# Tuning a minibinder against the phosphatase PhoE

The target was the broad specificity phosphatase PhoE from Nocardiopsis, and the sequence used may represent one domain of it.

Target sequence: MSEQPVVQPLEAPLIPRPDPNPTTLRAAVAQVAPSRLKEFDTSLLEASTKAQANQSIGPLWLFCRSWAQKVQVQRYPDVARRLDEMVARVEQGHSESIEALTEVSRILAWADAELDK

The binder was an 83-residue miniprotein that faced the target mainly with its strands.

Starting sequence: NEIEVKEEGDYIVIRLPSGRIVVVDIDNVDKDIPPVPLDSDPDVRRAVERMLAKKGKSLSDFDVKLVWERGDRAIYALQPKNQ

Predicted complex (target, then binder):
């Protein structure tokens, strides 16, 4: 049953899906999106600081979920390129940007749904 | 070093002097996710409030949802409360 045909990766993933913990996710980011390692480390520090201040694992759980989603996209170069193209259109503010925004949402929903499998 | 705002129908693109880009989409994205505070930069909040006021709307009438983010770039959606 083909109900969501837009996001079907054309290529094999660059790496297996990592477990959603900071150490494994960082290794994954280093492999599929090394230019984002600084962003990852900054975000981890922020989440850890919030978790400590709140005495709650919640901020760290959200951090891991968010970066697992990002890695899910980056594991598939064709999907990552499509997402980058659509975001660029949204930021340009063209009249066609609603369609691009819909596609961004669809790609991210796909990535999120894959994490639940 | 001025804030640049481009309005395209039901969304706006805000370019901050820092080079940061924030997109705010009004009622065009349906996401079943928890709401978040709008961006922490007060210039973003003021720009959004100004644009909503032109449409006879208030930011307090919406839930804010984070659609996408990457470094200094973000896309938010405004969904009317009580939907």
């Amino acid at each position: 049953m083909s109900e969501q045909p837009v996001v079907q990766p054309l290529e094999a993933p660059l790496i297996p899906r990592p477990d959603p913990n900071p150490t494994t996710l960082r290794a994954a980011v280093a492999q599929v999106a090394p230019s984002r390692l600084k962003e990852f480390d900054t975000s981890l520090l922020e989440a850890s600081t919030k978790a400590q201040a709140n005495q709650s694992i919640g901020p760290l759980w959200l951090f891991c979920r968010s970066w697992a989603q990002k890695v899910q996209v980056q594991r598939y170069p064709d999907v990552a390129r499509r997402l980058d193209e659509m975001v660029a259109r949204v930021e340009q503010g063209h009249s066609e940007s609603i369609e691009a925004l819909t596609e961004v949402s669809r790609i991210l929903a796909w990535a999120d749904a894959e994490l639940d499998k | 070093n001025e804030i640049e705002v481009k309005e395209e129908g039901d969304y706006i693109v805000i370019r901050l002097p820092s080079g940061r880009i924030v997109v705010v989409d009004i009622d065009n994205v349906d996401k079943d996710i928890p709401p978040v505070p709008l961006d922490s930069d007060p210039d973003v909040r003021r720009a959004v409030e100004r644009m909503l006021a032109k449409k006879g709307k208030s930011l307090s009438d919406f839930d804010v949802k984070l659609v996408w983010e990457r470094g200094d770039r973000a896309i938010y959606a405004l969904q009317p409360k009580n939907q």

The site was largely helical. On the target, it combined nonpolar residues such as Val87, Val90, Ile98, Leu101 and Leu108 with the charged Arg36, Glu39 and Glu91 and a short loop at Gly93 and His94.

All structures and outcomes were computed, and none was measured in a laboratory. Each variant carried edits to the binder and was compared with the reference, the best design up to that point.

## 1. Tyrosine 11 to isoleucine

With tyrosine 11 changed to isoleucine, the binder was predicted to outperform the starting design. On strand 2, tyrosine had hydrogen-bonded to the target's Ser97 and Val90 backbone and rested against Ile98. Isoleucine gave up those bonds and lay against target Ile98 and Leu101, suggesting that a compact aliphatic side chain suited this greasy patch better. The variant became the reference.

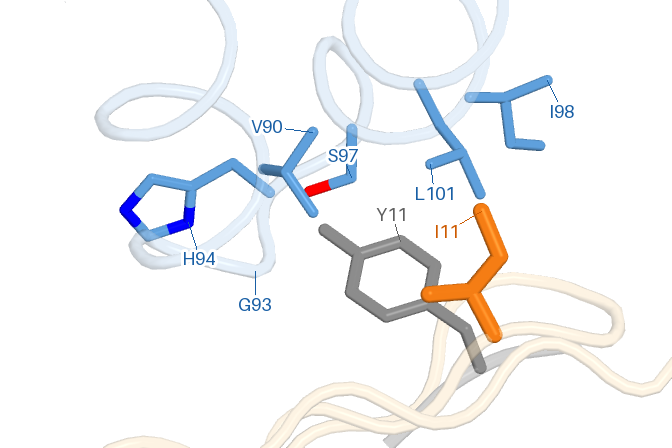
Binder tyrosine 11 (gray) to isoleucine (orange), with target residues including Val90, Ser97, Ile98 and Leu101 in blue. Throughout, dashed lines are the polar contacts of just the one model drawn; the text goes by what most predictions agree on, which may be fewer bonds.

## 2. Arginine 15 to alanine

Once arginine 15 was changed to alanine, the predicted interaction weakened sharply. Arginine had reached from strand 2 to hydrogen-bond with the backbone of target Glu91, which a methyl group cannot do. The variant could not be placed reliably on the target and was dropped.

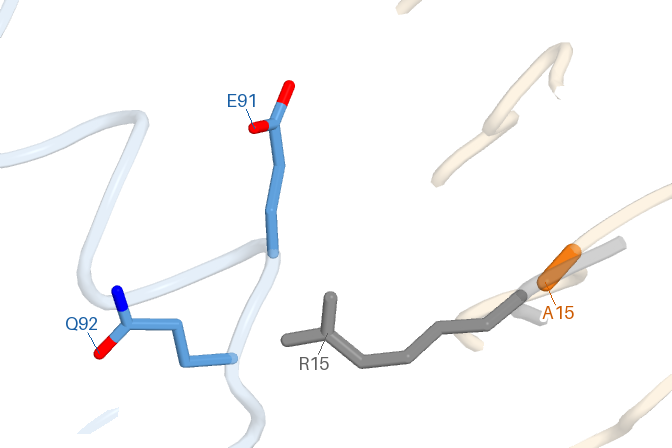
Arginine 15 to alanine, beside target Glu91 and Gln92.

## 3. Lysine 6 to serine, arginine 70 to asparagine

Carrying lysine 6 to serine and arginine 70 to asparagine, the binder was expected to attach far less firmly. Lys6, on strand 1, had touched target Gly93, while Arg70, on strand 4, had lain against target Arg36 and formed a salt bridge with target Asp84. No trustworthy pose emerged, and neither edit could be blamed alone. Both were discarded.

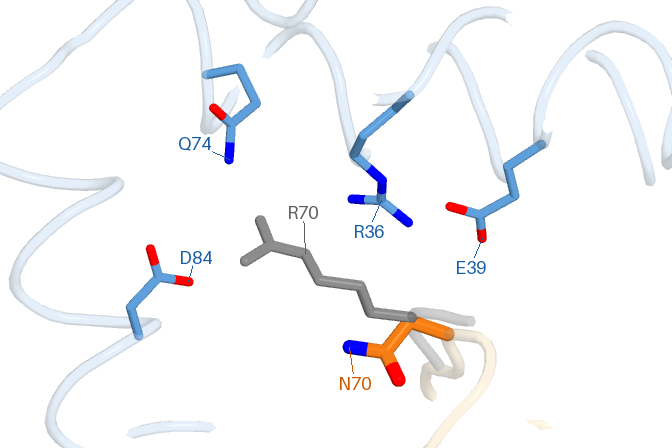
Arginine 70 to asparagine, with target Arg36, Glu39 and Asp84.

## 4. Arginine 70 to threonine

Arginine 70 to threonine was tried, and modelled binding dropped steeply. Threonine removed a positive charge close to target Arg36, but any relief was apparently outweighed by losing arginine's reach, its packing or its pairing with target Asp84. The new pose was uncertain, and arginine stayed.

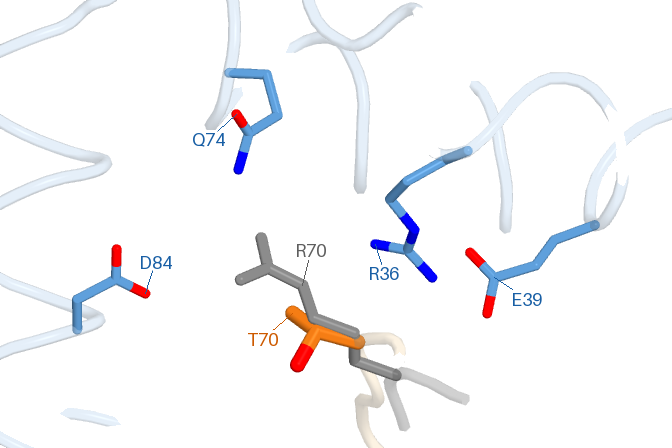
Arginine 70 to threonine, with target Arg36, Glu39 and Asp84.

## 5. Arginine 15 to valine

Assessed with arginine 15 to valine, the binder fell far short of the reference in the prediction and had no dependable pose. Valine generally suits strands but, like alanine, has no side-chain donor for the backbone of target Glu91. The position seemed to need a long hydrogen-bond donor, and arginine was retained.

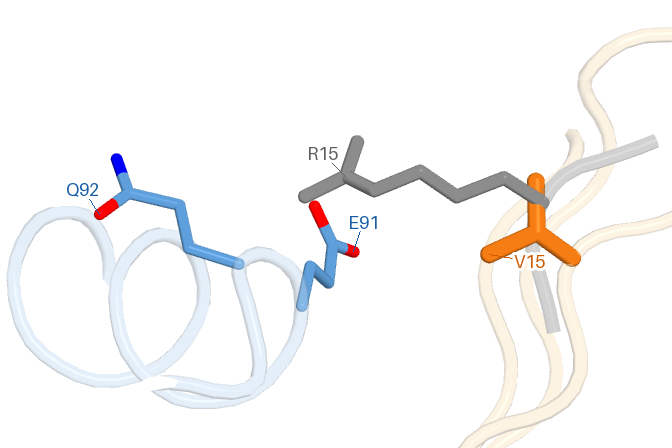
Arginine 15 to valine, beside target Glu91 and Gln92.

## 6. Glutamate 8 to tryptophan, arginine 73 to tyrosine

Once glutamate 8 to tryptophan and arginine 73 to tyrosine were introduced, the computed interaction weakened greatly. Glu8, on strand 1, had contacted the target's His94, Ser95 and Ile98, and Arg73, on strand 5, had formed a salt bridge with target Glu91. Added bulk or the lost charge pair could have been responsible, but the pose was too uncertain to tell. Neither edit was kept.

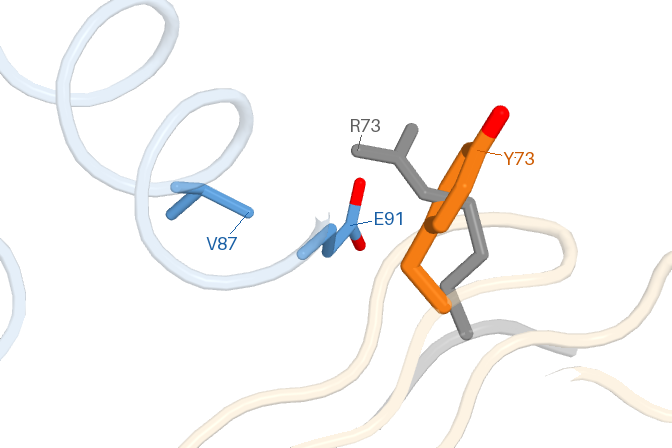
Arginine 73 to tyrosine, laid onto the reference pose near target Val87 and Glu91.

## 7. Glutamate 8 to aspartate

Carrying glutamate 8 to aspartate, the binder was predicted to hold much less firmly, with no clear placement. Aspartate kept the charge but was one methylene shorter, so reach toward target His94 and Ser95 may have mattered. Glutamate remained.

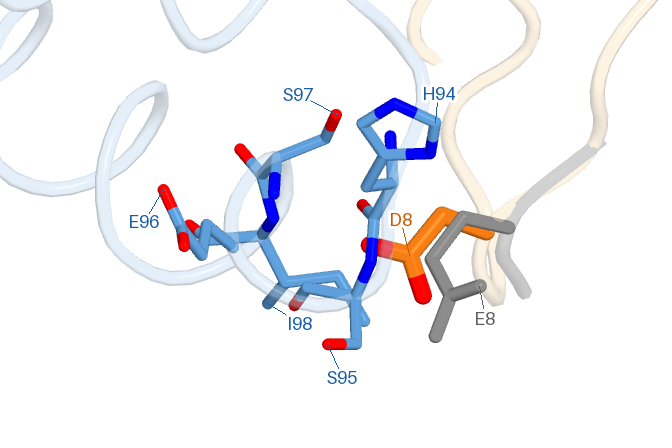
Glutamate 8 to aspartate, laid onto the reference pose near target His94, Ser95 and Ile98.

## 8. Glutamate 69 to tyrosine

When glutamate 69 to tyrosine was tried, predicted binding fell heavily. Glu69, on strand 4, had sat near the like-charged target Glu39 and hydrogen-bonded through its backbone to target Arg36. Tyrosine could in principle have kept that bond and eased the repulsion, so the contacts did not explain the loss. The variant lacked a reliable pose and was set aside.

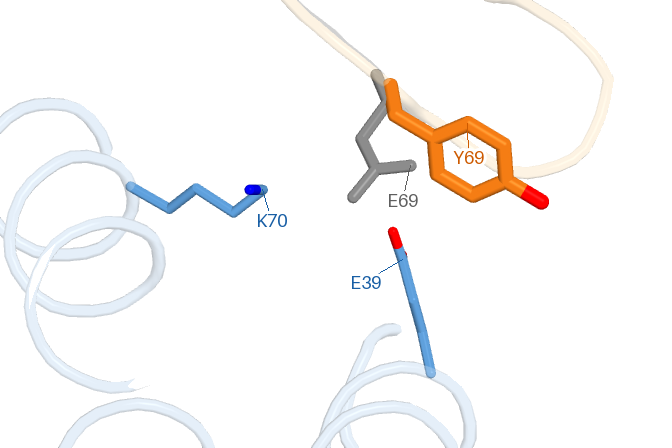
Glutamate 69 to tyrosine, laid onto the reference pose near target Glu39 and Lys70.

## 9. Valine 13 to lysine

With valine 13 changed to lysine, the binder was computed to underperform the reference by a wide margin. Valine, on strand 2, had rested against target Glu91. Lysine offered a complementary charge, yet no convincing pose formed, perhaps because a long, charged chain fitted poorly there. Valine stayed.

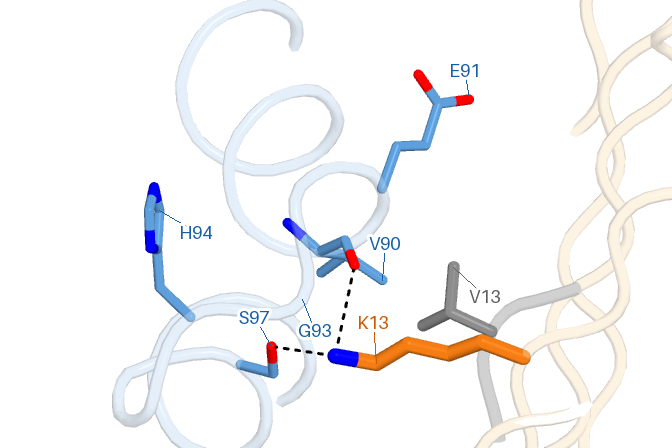
Valine 13 to lysine, with target Val90, Glu91 and Gly93.

## 10. Arginine 73 to lysine

Once arginine 73 was changed to lysine, the modelled interaction became far weaker and its geometry uncertain. Positive charge alone was apparently insufficient, and the salt bridge to target Glu91 may have depended on arginine's longer reach and forked guanidinium group. The edit was rejected.

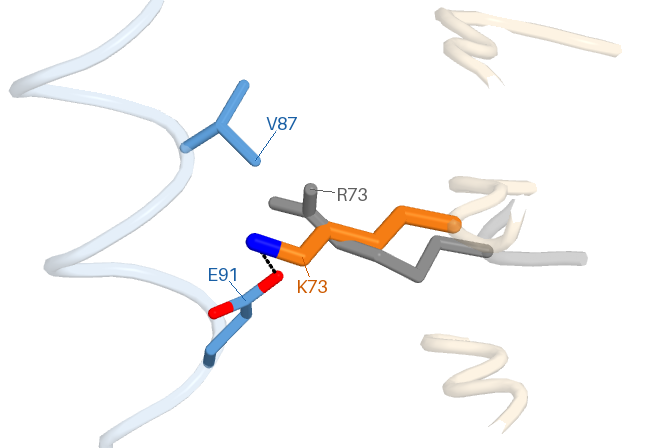
Arginine 73 to lysine, beside target Val87 and Glu91.

## 11. Glutamate 8 to arginine

Carrying glutamate 8 to arginine, the binder was expected to attach about as firmly as the reference. Arginine still lay along target His94 and Ser95, and it hydrogen-bonded to the target backbone at Gly93 and His94. Since charge reversal was tolerated and shortening was not, a long polar chain seemed more important than the sign of its charge. The reference kept glutamate.

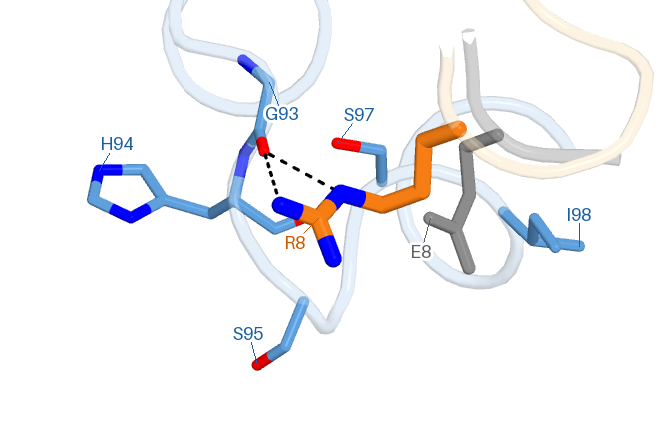
Glutamate 8 to arginine, with target Gly93, His94 and Ser95.

## 12. Arginine 15 to asparagine, glycine 71 to histidine

Arginine 15 to asparagine and glycine 71 to histidine were tried together, and computed binding plunged. Asparagine may have been too short to reach the backbone of target Glu91. Histidine may also have strained the binder loop where Gly71 had made a backbone hydrogen bond to target Glu39. The pose was unresolved, the effects could not be separated, and both edits were dropped.

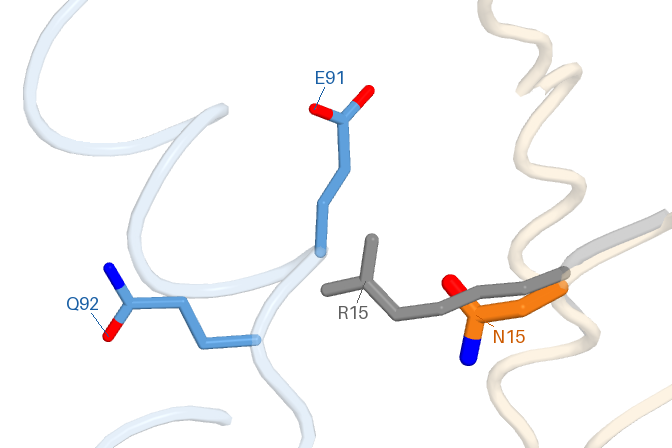
Arginine 15 to asparagine, laid onto the reference pose near target Glu91 and Gln92.

## 13. Proline 34 to tryptophan, arginine 70 to tyrosine

Assessed with proline 34 to tryptophan and arginine 70 to tyrosine, the binder was predicted to trail far behind the reference and could not be positioned with confidence. Pro34, in a binder loop, had touched target Leu62. The result matched the earlier losses on replacing binder Arg70, though the bulky tryptophan could also have contributed. The reference stood.

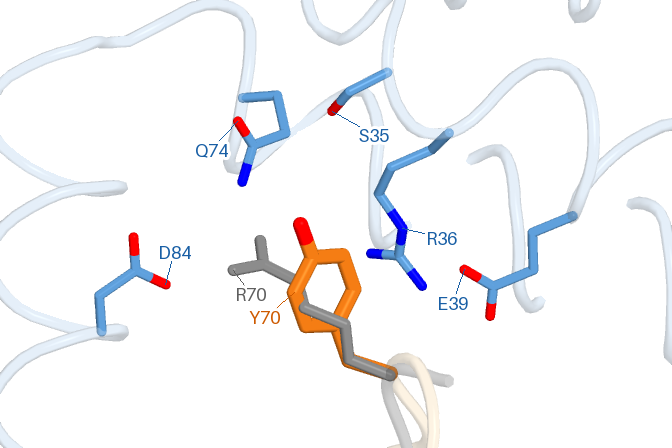
Arginine 70 to tyrosine, with target Arg36, Glu39 and Asp84.

## 14. Aspartate 25 to alanine

Once aspartate 25 was changed to alanine, the predicted interaction strengthened. Aspartate, on strand 3, had pressed against target Leu101, whereas alanine only grazed that residue and target Ile98. The gain plausibly came from no longer holding a charge against a nonpolar surface. Among other shifts, binder Glu8 gained a hydrogen bond to the backbone of target Ser95, and binder Glu69 lost its bond to target Arg36. This variant became the reference.

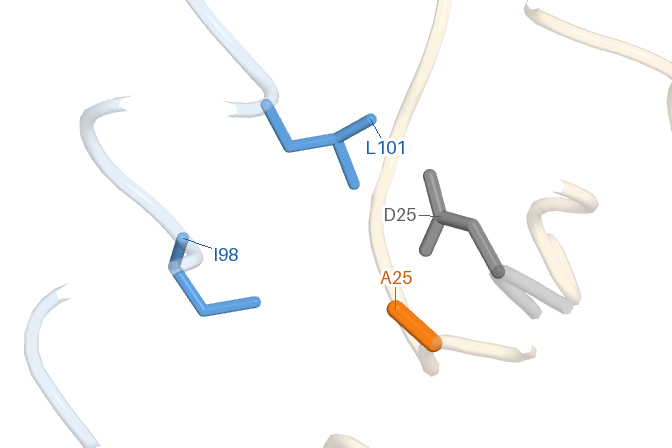
Aspartate 25 to alanine, beside target Ile98 and Leu101.

## 15. Lysine 6 to threonine, glutamate 69 to tryptophan

Carrying lysine 6 to threonine and glutamate 69 to tryptophan, the binder was expected to attach less firmly. Lysine had hydrogen-bonded to the target's His94 and Gln92 backbone, while threonine made no lasting contact. Tryptophan merely brushed target Ser66 and Lys70, adding little packing for its size. Either edit could have caused the decline, and neither was kept.

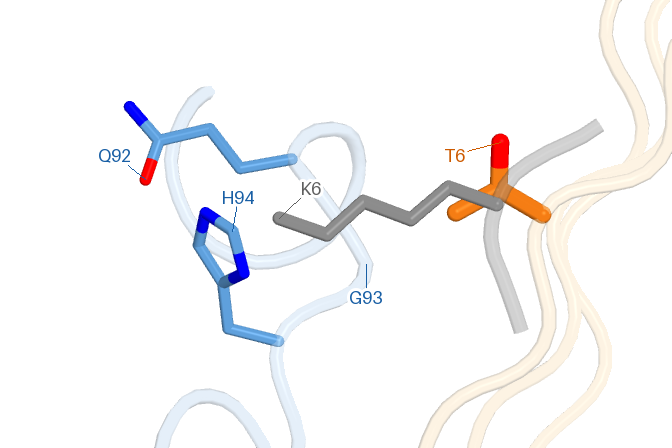
Lysine 6 to threonine, with target Gln92, Gly93 and His94.

## 16. Valine 67 to tyrosine

Valine 67 to tyrosine was tried, and modelled binding fell sharply. Valine, on strand 4, had met target Leu101, but tyrosine lay against target Ser105 and Leu108 instead. Binder Glu8 and Ile11 lost contacts around the target loop, suggesting that the larger ring had shifted the binder's seating. Valine was retained.

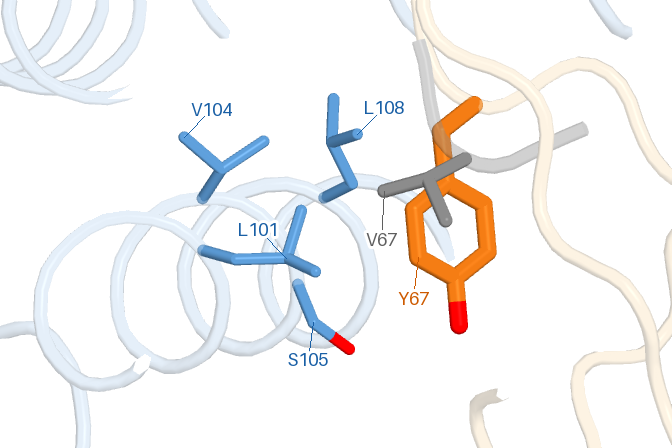
Valine 67 to tyrosine, with target Leu101, Val104, Ser105 and Leu108.

## 17. Lysine 6 to serine

With lysine 6 changed to serine, the binder was predicted to perform like the reference, which stayed unchanged. The hydrogen bonds to target Gln92 and His94 disappeared, while binder Glu8 gained one to target Ser95. Lysine thus looked dispensable, pointing toward the partner edits in variants 3 and 15, although the former used an earlier reference and the latter used threonine.

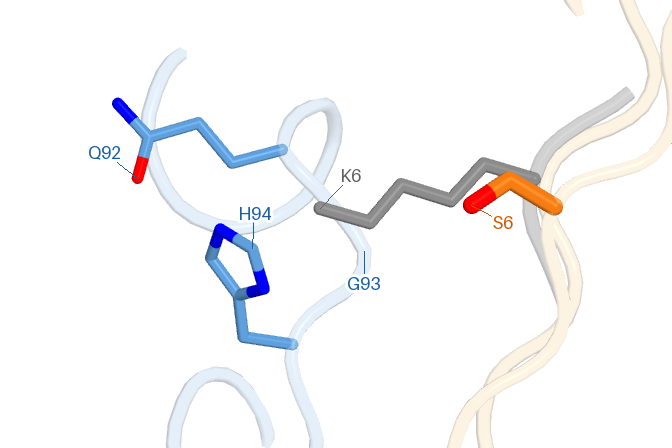
Lysine 6 to serine, with target Gln92, Gly93 and His94.

## 18. Isoleucine 21 to leucine, aspartate 27 to alanine

Once isoleucine 21 to leucine and aspartate 27 to alanine were introduced, the computed interaction strengthened. Leucine, on strand 3, preserved the contact with target Glu91. In a binder loop, Asp27 had leaned on target Leu101, whereas alanine only skimmed it and target Ile98. Removing another carboxylate from this patch may have helped, but neither edit was tested alone. Binder Val29 and Asp30 gained contacts with target Ser105, while binder Arg70 lost its salt bridge and Val13 its contact with target Glu91. Both edits entered the reference.

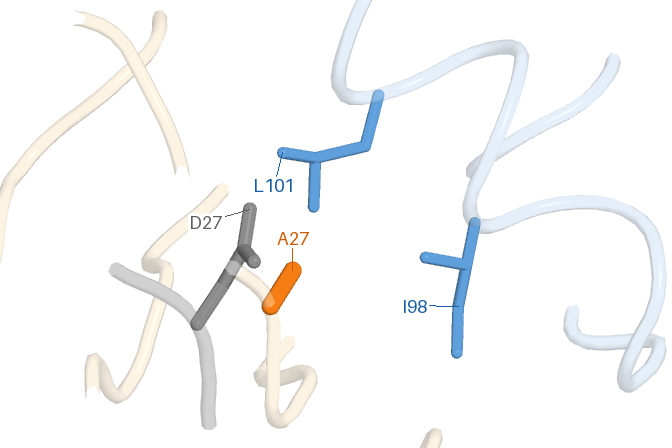
Aspartate 27 to alanine, beside target Ile98 and Leu101.

## 19. Aspartate 30 to proline, aspartate 32 to serine

Carrying aspartate 30 to proline and aspartate 32 to serine, the binder was predicted to attach about as firmly as before. In this loop, proline traded a backbone hydrogen bond to target Ser105 for packing and still touched target Ala109. Serine grazed the same alanine, where Asp32 had made no stable contact. These small exchanges seemed to balance, and neither edit was adopted.

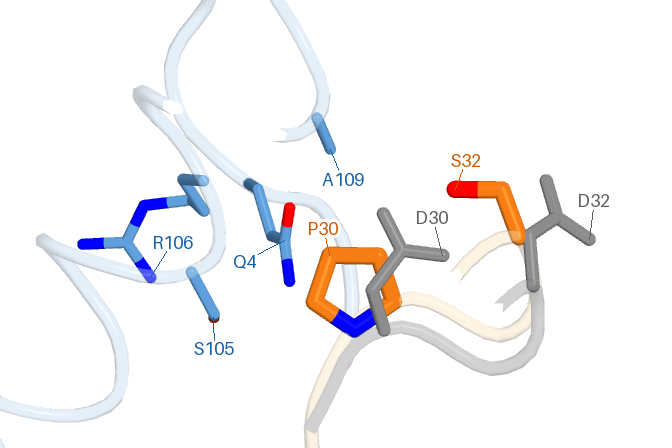
Aspartate 30 to proline and aspartate 32 to serine, with target Ser105, Arg106 and Ala109.

## What the predictions favored

Variant 18 was the best design, combining tyrosine 11 to isoleucine, isoleucine 21 to leucine, aspartate 25 to alanine and aspartate 27 to alanine. It ranked far above the start, with a confidently predicted interface.

Final sequence: NEIEVKEEGDIIVIRLPSGRLVVVAIANVDKDIPPVPLDSDPDVRRAVERMLAKKGKSLSDFDVKLVWERGDRAIYALQPKNQ

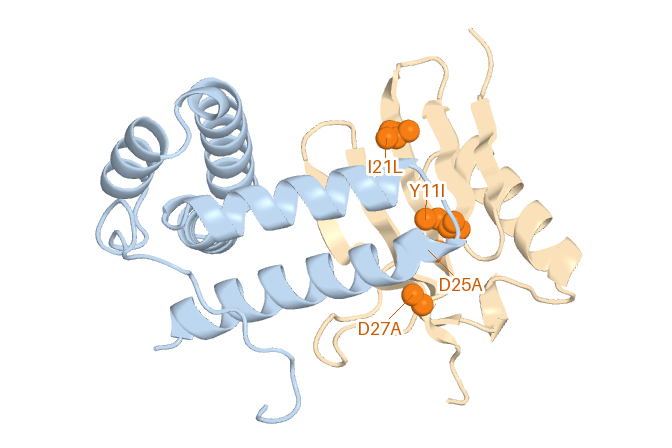
The final complex, with the target pale blue, the binder pale orange and side chains that differ from the start as orange spheres.

The predictions favored a nonpolar binder face, with Val23, Val67, Trp68 and Ile75 covering the target's Val87, Val90, Leu101, Val104 and Leu108. Near target Ile98 and Leu101, they preferred modest, uncharged side chains: isoleucine at binder position 11, alanine at 25 and possibly alanine at 27.

Around that face, they favored a long polar residue at binder position 8 for target His94 and Ser95, and arginine at 73 for target Glu91. Arginines 15 and 70 also seemed worth preserving, although the final contacts did not fully explain why. Binder positions 6, 30 and 32 allowed some freedom. The changes to avoid were replacing those arginines, shortening Glu8, placing lysine at 13, and adding aromatic bulk at 67 or 69.